Side-chain replacements in an antibody Fv against an XRE family transcriptional regulator

A phenylalanine on a helix is the most distinctive residue of this site on an XRE family transcriptional regulator from Bacteroidales. The rest of the site comprises mixed polar and nonpolar helical surface and adjoining loops. All structures and binding outcomes here were computed, and none was measured experimentally.

Target sequence: MKTEDKPNPLNRIKAVLAEKQISAKQLASAIGRNETSVSRWCNNRIQPSVTQLQEIALFLDVDMRELLCSTKNIDV

Starting Fv: VH: EVQLVESGGGLVQPGGSLRLSCAASGFTFSDYWIHWVRQAPGKGLEWVAYIRIDSGHTSYADSVKGRFTISADTSKNTAYLQMNSLRAEDTAVYYCARQPRLTLGGTGLDYWGQGTLVTVSS VL: DIQMTQSPSSLSASVGDRVTITCRASQSVQKYLAWYQQKPGKAPKLLIYSATSLQSGVPSRFSGSRSGTDFTLTISSLQPEDFATYYCQQYFAAPFTFGQGTKVEIK

Structure prediction before any mutation:
């Protein structure tokens, strides 16, 4: 019986924050959002706009593509 | 060209109130964040508060939280600092300064006004 | 809050000297460090942003560098107009704290 994978999250914001040792509070402050909105993004409960992804990427000093989960190379 | 003009400073007694204005011109106001930075006589620079014009987000230094309120009126290209419950240690020159949004390069405070003096004294 | 410790508090130098001012952050501020110059009775002027980037109109004798949480402003050959007070500021996380300042004086 195949193990059914759960849907992958759409963004990697939480992972990138952890790699940069930046808190959700610091990100919220940097982009002018409350911590609840950032928490929802980090948990993939809602998604930022593309423009918001750009701002997050600029603040974190990463390519904005690093903030997105791959739709390729997903093992079954 | 680019201008930031502070006004509203003056002499006030402890416990009093003042409202400072920062009138902006020569640039697209909503592309910037407006900061207030103060400097007590003979002392260094102290960050006070900022407002992101595009979102209305604000933040304050602990020394002024609950007493000061930053706001902006985009129809007038003006930021304000409402200062209540003033104390002697609030005596300073108050500067407004702008910071471009991250999408415009994300520099520091790239333009400063001339400052307005606030004196809190009995 | 992120503390910015600037050193020295003051220094004396002659025209032509190489001057180095340091600023240490109590925690990482990434590249979000600016340097300002202030002359008596005047507003501060931005010199360096993003730790190393020279602001438009600022002479190339000013440079910034970063090593981790340690930041340096260097004036390669001090000019008469460079006698001023210099401040670092982190703009990574509010409150956007300044260093205490470094006064550069004529020797």
């Amino acid at each position: 019986m195949k193990t059914e994978d759960k849907p992958n999250p759409l963004n990697r914001i939480k992972a990138v924050l952890a790699e940069k040792q930046i808190s959700a509070k610091q990100l919220a402050s940097a982009i002018g959002r409350n911590e609840t909105s950032v928490s929802r993004w980090c948990n993939n409960r809602i998604q930022p706009s593309v423009t918001q992804l750009q701002e997050i990427a600029l603040f974190l000093d990463v390519d904005m593509r690093e903030l997105l989960c791959s739709t390729k190379n997903i093992d079954v | 060209e680019v201008q930031l003009v502070e006004s509203g400073g003056g002499l006030v007694q402890p416990g009093g109130s003042l409202r400072l204005s920062c009138a902006a011109s020569g640039f697209t106001f909503s592309d910037y964040w407006i900061h207030w930075v103060r400097q007590a006589p003979g002392k260094g620079l102290e960050w006070v508060a900022y407002i992101r014009i595009d979102s209305g987000h604000t933040s304050y230094a602990d020394s002024v939280k609950g007493r000061f309120t930053i706001s902006a009126d985009t129809s007038k290209n003006t930021a304000y600092l409402q200062m209540n419950s003033l104390r002697a240690e609030d005596t300073a020159v108050y500067y407004c300064a702008r910071q471009p949004r991250l999408t415009l390069g994300g520099t520091g405070l790239d333009y400063w006004g001339q400052g307005t003096l606030v004196t809190v004294s009995s | 809050d992120i503390q910015m410790t600037q050193s020295p508090s003051s220094l004396s130098a002659s025209v032509g000297d190489r001057v180095t001012i340091t600023c240490r952050a109590s925690q990482s501020v990434q590249k979000y460090l600016a340097w300002y110059q202030q002359k008596p009775g005047k507003a501060p002027k931005l010199l360096i942003y993003s730790a190393t980037s020279l602001q438009s109109g600022v002479p190339s004798r000013f440079s910034g560098s970063r090593s981790g949480t340690d930041f340096t402003l260097t004036i390669s050959s001090l000019q008469p107009e460079d006698f001023a007070t210099y401040y670092c500021q982190q703009y990574f996380a509010a409150p956007f704290t300044f260093g205490q300042g470094t006064k550069v004086e004529i020797k």

Numbering is sequential along each chain, not by an antibody scheme. Binder residues are marked VH or VL, and unmarked residues belong to the target. In the starting model, VL Y32, VL F92 and VH L102 surrounded the phenylalanine, F59, while CDR-H2 met the stretch from S29 to G32. Each mutant was made from, and compared with, the best design so far.

1. VL A93→S replaced a CDR-L3 alanine that only grazed Q26. The result was a large predicted gain, and the mutant became the best design so far. Serine rested against Q26, and VH W33 and VH Y50 gained contact with G32, although the salt bridge from VL K31 to D61 was among the contacts lost. A small polar group probably suited the glutamine, and the wider resettling may have contributed.

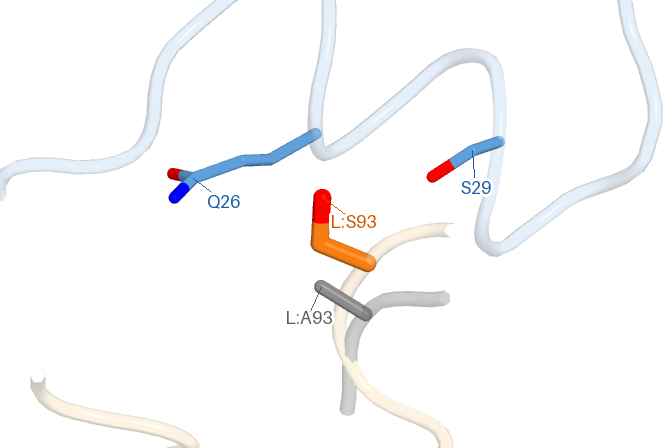
VL A93→S near target Q26 and S29, with the old side chain gray, the new one orange and target residues blue. Throughout, dashed lines are the polar contacts of just the one model drawn; the description keeps to bonds found in a majority of the models.

2. VL Q55→E altered a CDR-L2 residue with no stable target contact. Predicted binding was essentially unchanged, and the replacement was not kept. Glutamate also stayed clear of the target, so its charge presumably had little to act on.

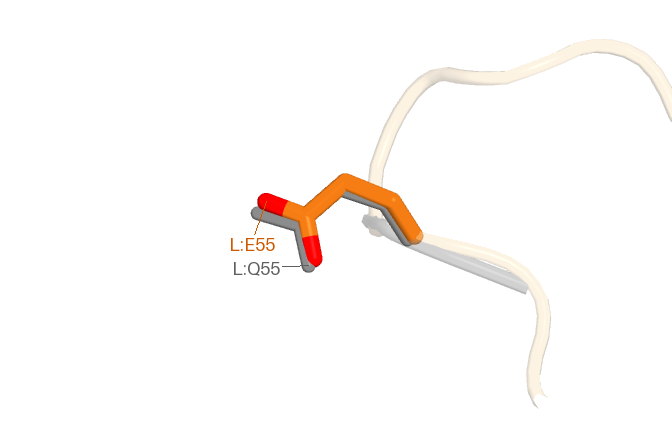
VL Q55→E, with no target residue near enough to be drawn.

3. VL S93→Q lengthened the side chain lying against Q26. A predicted loss followed, and serine stayed. Glutamine added a hydrogen bond to Q26, but VH Y50 lost contact with G32. The longer side chain may have disturbed the fit by more than the new bond repaid.

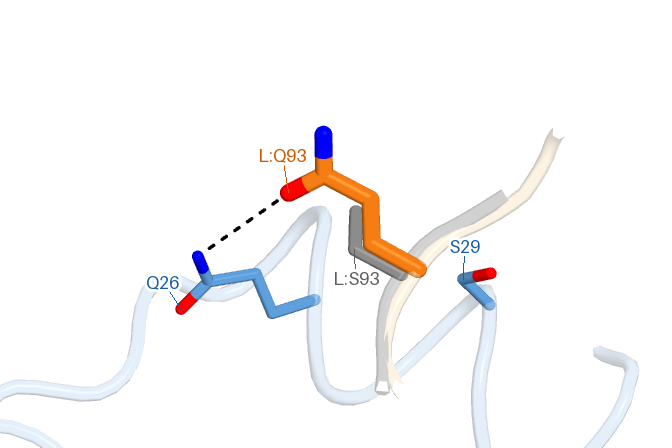
VL S93→Q beside target Q26 and S29.

4. VL Y32→I removed a CDR-L1 tyrosine that lay against F59 and hydrogen-bonded to its backbone. The predicted loss was large, and the mutant was dropped. It could not be placed reliably on the target, so its contacts were unknown. Isoleucine has neither an aromatic ring nor a hydroxyl, and either absence could have mattered.

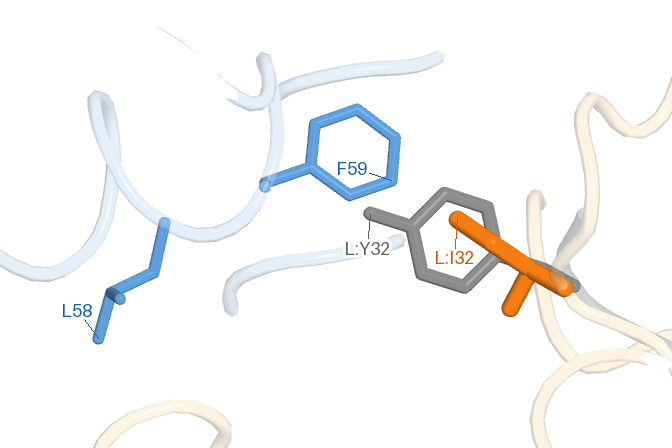
VL Y32→I laid onto the earlier design's pose, with target L58 and F59.

5. VH R101→N exchanged a CDR-H3 arginine that had no lasting contact with the target. This brought a predicted gain and was carried forward. Asparagine made no steady contact either. Elsewhere, VH D54 no longer sat near the like-charged E55, and VH T103 left L58. Relief of that repulsion may have helped, but direct contacts did not explain the result.

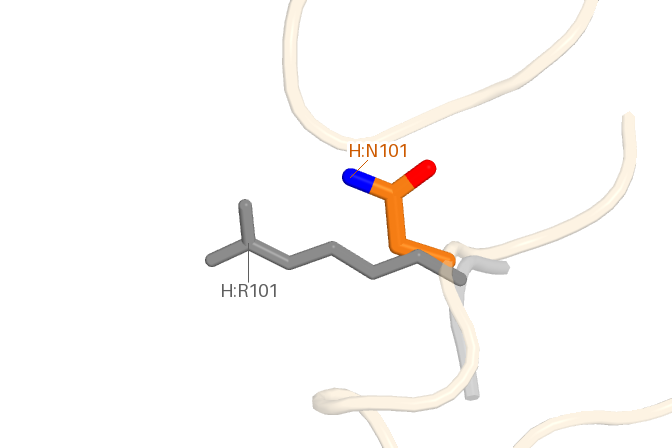
VH R101→N, with no target residue within drawing range.

6. VH S55→K replaced a CDR-H2 serine hydrogen-bonded to the G32 backbone. The prediction hardly moved, and serine was retained. Lysine gave up that bond and lay against R33, bringing like charges together, while VH L102 reached I31 and VL Q30 bonded to the K20 backbone. These effects may have offset one another.

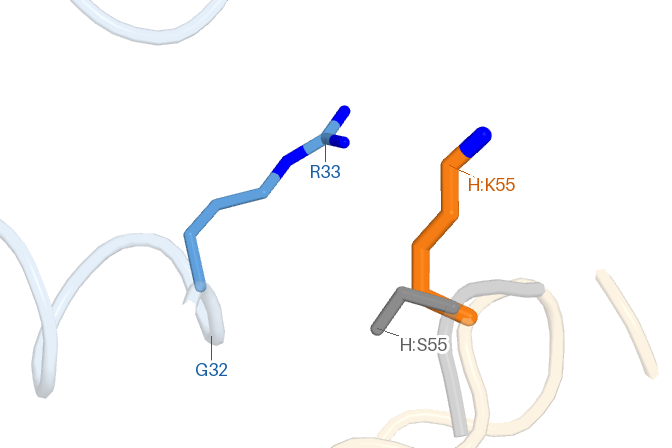
VH S55→K beside target G32 and R33.

7. VL Y32→L put leucine in place of the tyrosine that met both the side chain and backbone of F59. The mutant was discarded after a large predicted loss. As with isoleucine, the model found no dependable binding arrangement. Hydrophobic bulk alone apparently could not stand in for tyrosine, although neither mutant separated the role of the ring from that of the hydroxyl.

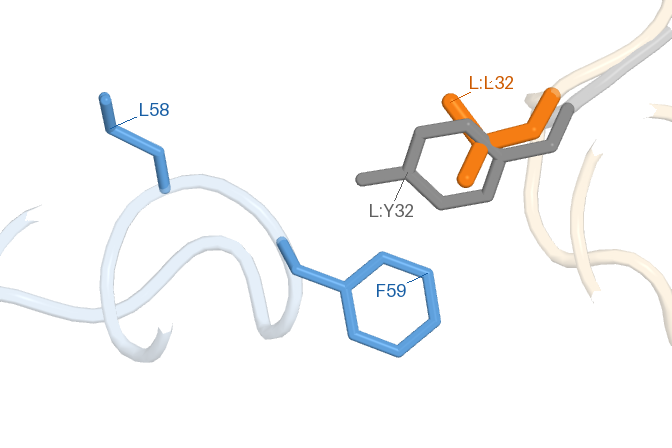
VL Y32→L superimposed on the earlier design's pose, with target L58 and F59.

8. VL A94→T changed a CDR-L3 residue whose backbone hydrogen-bonded to S29. It produced a predicted loss, so alanine remained. Threonine touched S29, but the backbone bond was gone, suggesting that the branched side chain hindered the loop's close approach.

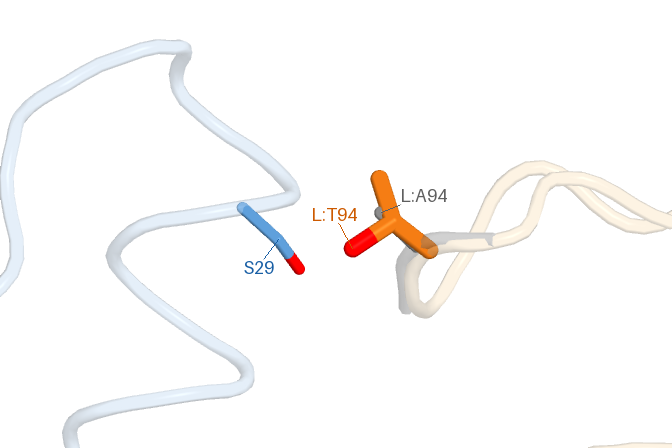
VL A94→T next to target S29.

9. VL F96→L replaced a CDR-L3 phenylalanine in marginal contact with S29. The outcome was a predicted loss, and the replacement was set aside. Leucine had no stable target contact, and VH Y50 came away from G32, though VH R52 was also no longer near the like-charged R33. The ring may have served mainly to support neighboring binder residues.

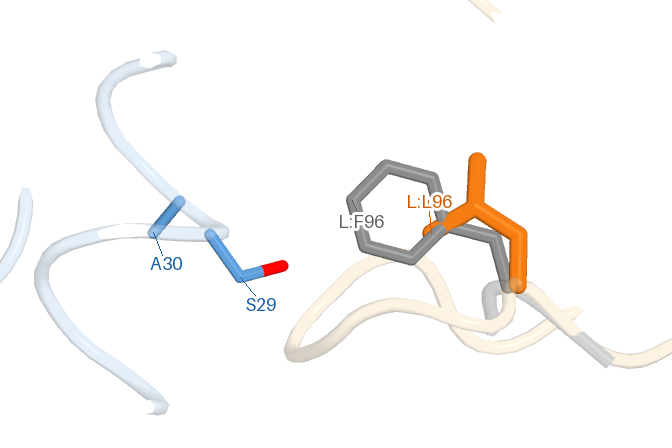
VL F96→L near target S29 and A30.

10. VH Y50→N removed a CDR-H2 tyrosine that bonded to the S29 backbone and touched G32. No appreciable change was predicted, and tyrosine stayed. Asparagine did not engage the target, and the contacts of VH R52 with G32 and VH T103 with Q54 also disappeared. The contacts did not explain this tolerance.

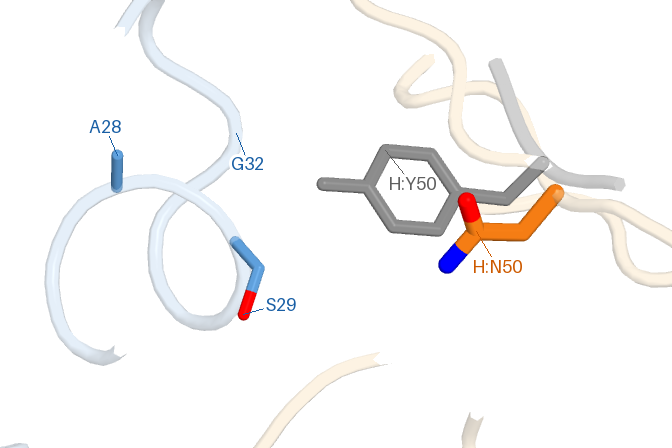
VH Y50→N with target A28, S29 and G32.

11. VL S93→D placed an acid where serine met Q26. The model returned a predicted loss, and the mutant was not adopted. Like glutamine, aspartate kept the contact and added a hydrogen bond to Q26. Its greater size, or the cost of partly burying a charge, probably outweighed that bond.

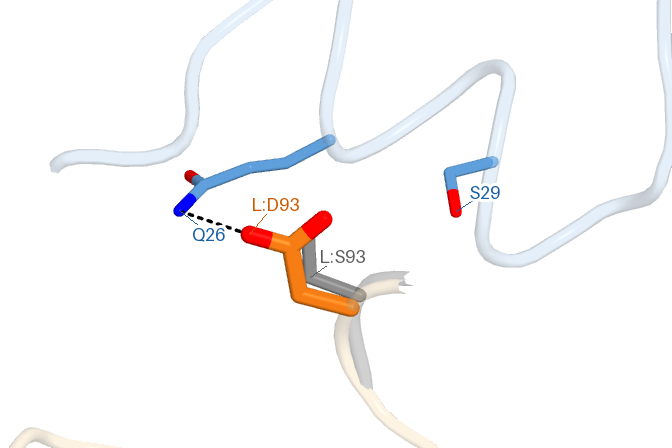
VL S93→D beside target Q26 and S29.

12. VH W33→F reduced the CDR-H1 ring that covered A30, I31 and G32. A predicted gain made this the best design so far. Phenylalanine kept I31 and G32 but no longer touched A30. The smaller ring may have fitted more easily against this stretch, where glycine lets a partner come close to the backbone.

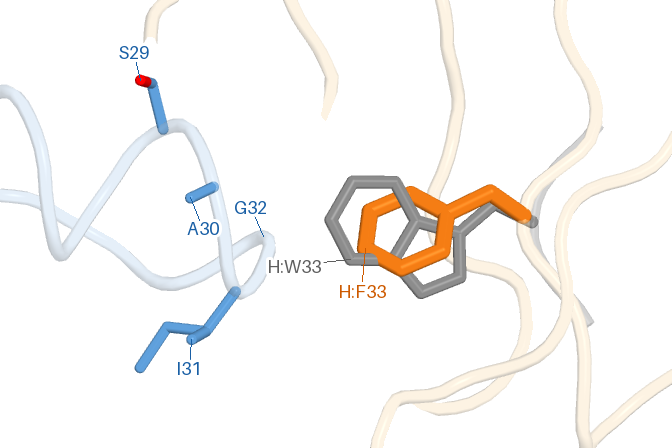
VH W33→F against target S29, A30, I31 and G32.

13. VL S93→L introduced a nonpolar side chain at the serine touching Q26. This caused a large predicted loss, and serine was again retained. Leucine still lay against Q26, so contact alone did not account for the drop. Together with the alanine, glutamine and aspartate results, it suggested a position suited to a residue both small and polar, and leucine is neither.

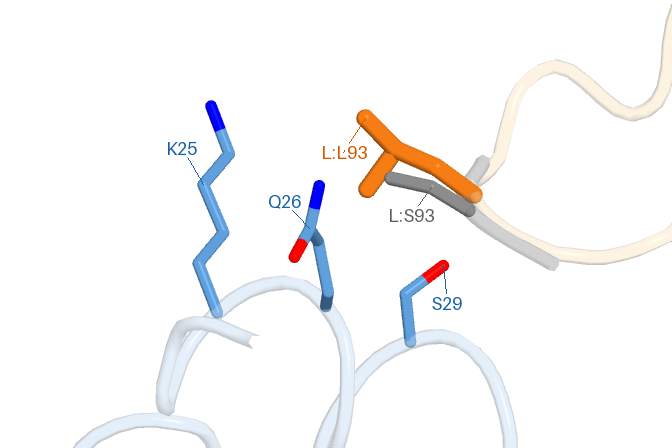
VL S93→L with target K25, Q26 and S29.

14. VH S55→A removed the hydroxyl from the serine bonded to the G32 backbone. Predicted binding stayed level, and the replacement was not taken up. Alanine only brushed G32 and R33, while VH H57 gained contact with N34. Since lysine was also tolerated, the serine's hydrogen bond appeared dispensable.

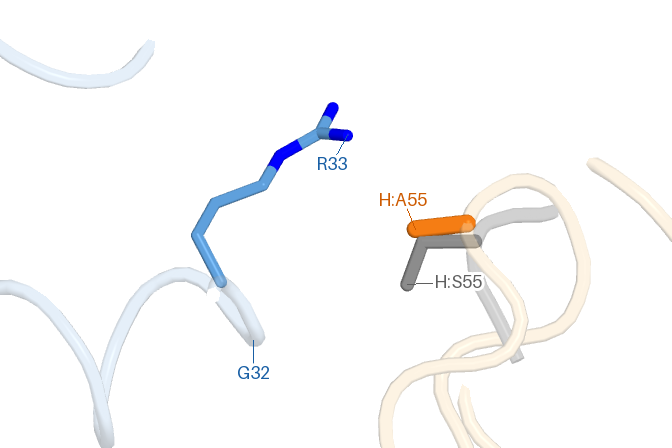
VH S55→A near target G32 and R33.

15. VH R52→W replaced a CDR-H2 arginine that formed a salt bridge with E55, bonded to the I31 backbone and touched G32, while lying near the like-charged R33. A large predicted loss ruled the mutant out. Tryptophan kept only the G32 contact, and VH H57 reached N34. Losing the salt bridge and backbone bond, perhaps compounded by the rigid ring's bulk, likely cost more than escaping R33 saved.

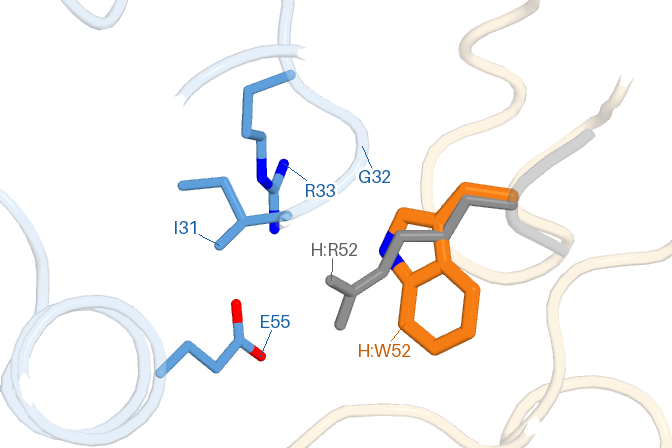
VH R52→W among target I31, G32, R33 and E55.

16. VH L102→F enlarged the CDR-H3 residue resting on L58 and F59. The prediction showed neither gain nor loss, and leucine was kept. Phenylalanine held F59, traded L58 for I31 and E55, and bonded to E55 through its backbone, while the salt bridge from VL K31 to D61 returned. This largely nonpolar patch seemed to accept either side chain.

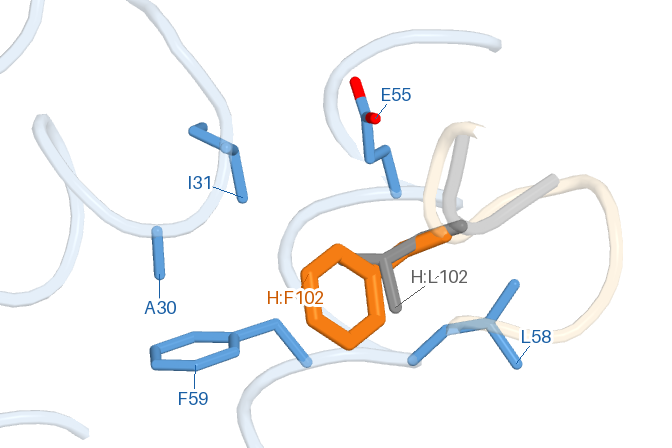
VH L102→F with target A30, I31, E55, L58 and F59.

17. VL Q27→T shortened a CDR-L1 residue at the fringe of Q26. Predicted binding was much the same, and glutamine remained. Threonine had no steady target contact, suggesting that the original touch contributed little.

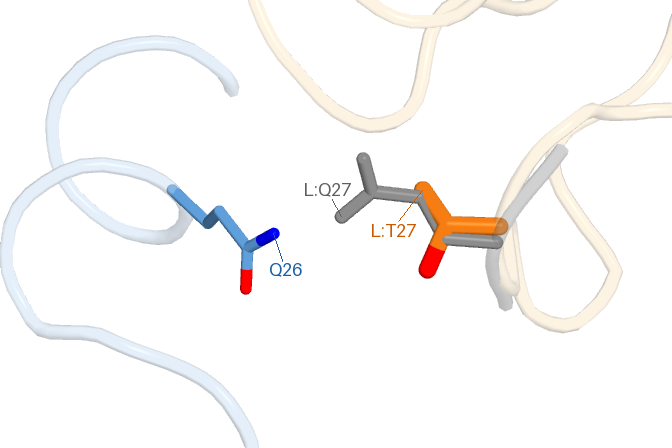
VL Q27→T near target Q26.

The best design overall carried VL A93→S + VH R101→N + VH W33→F. It showed a large predicted gain over the start, and its interface was modelled with confidence.

Final Fv: VH: EVQLVESGGGLVQPGGSLRLSCAASGFTFSDYFIHWVRQAPGKGLEWVAYIRIDSGHTSYADSVKGRFTISADTSKNTAYLQMNSLRAEDTAVYYCARQPNLTLGGTGLDYWGQGTLVTVSS VL: DIQMTQSPSSLSASVGDRVTITCRASQSVQKYLAWYQQKPGKAPKLLIYSATSLQSGVPSRFSGSRSGTDFTLTISSLQPEDFATYYCQQYFSAPFTFGQGTKVEIK

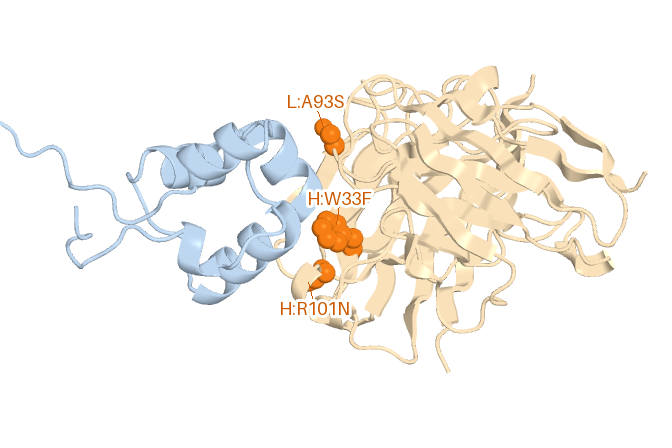
The final complex, with the target pale blue, the binder pale orange and side chains that differ from the start as orange spheres.

The predictions favored an interface anchored by tyrosine at VL 32, against F59 and its backbone, and arginine at VH 52, pairing with E55 and the I31 backbone. Leucine or phenylalanine at VH 102 served equally on F59. VL F92 also covered F59, along with I22 and Q26, but was never varied. Near Q26 and S29, small residues were preferred, with serine at VL 93 and alanine at VL 94, beside phenylalanine at VL 96. Phenylalanine suited I31 and G32 better than tryptophan at VH 33, and asparagine outperformed arginine at VH 101 without steady contact. VH 50, VH 55, VL 27 and VL 55 tolerated the replacements tried. The predictions argued against aliphatic residues at VL 32, tryptophan at VH 52 and added bulk at VL 93 or VL 94, even where a larger residue at VL 93 offered a new hydrogen bond.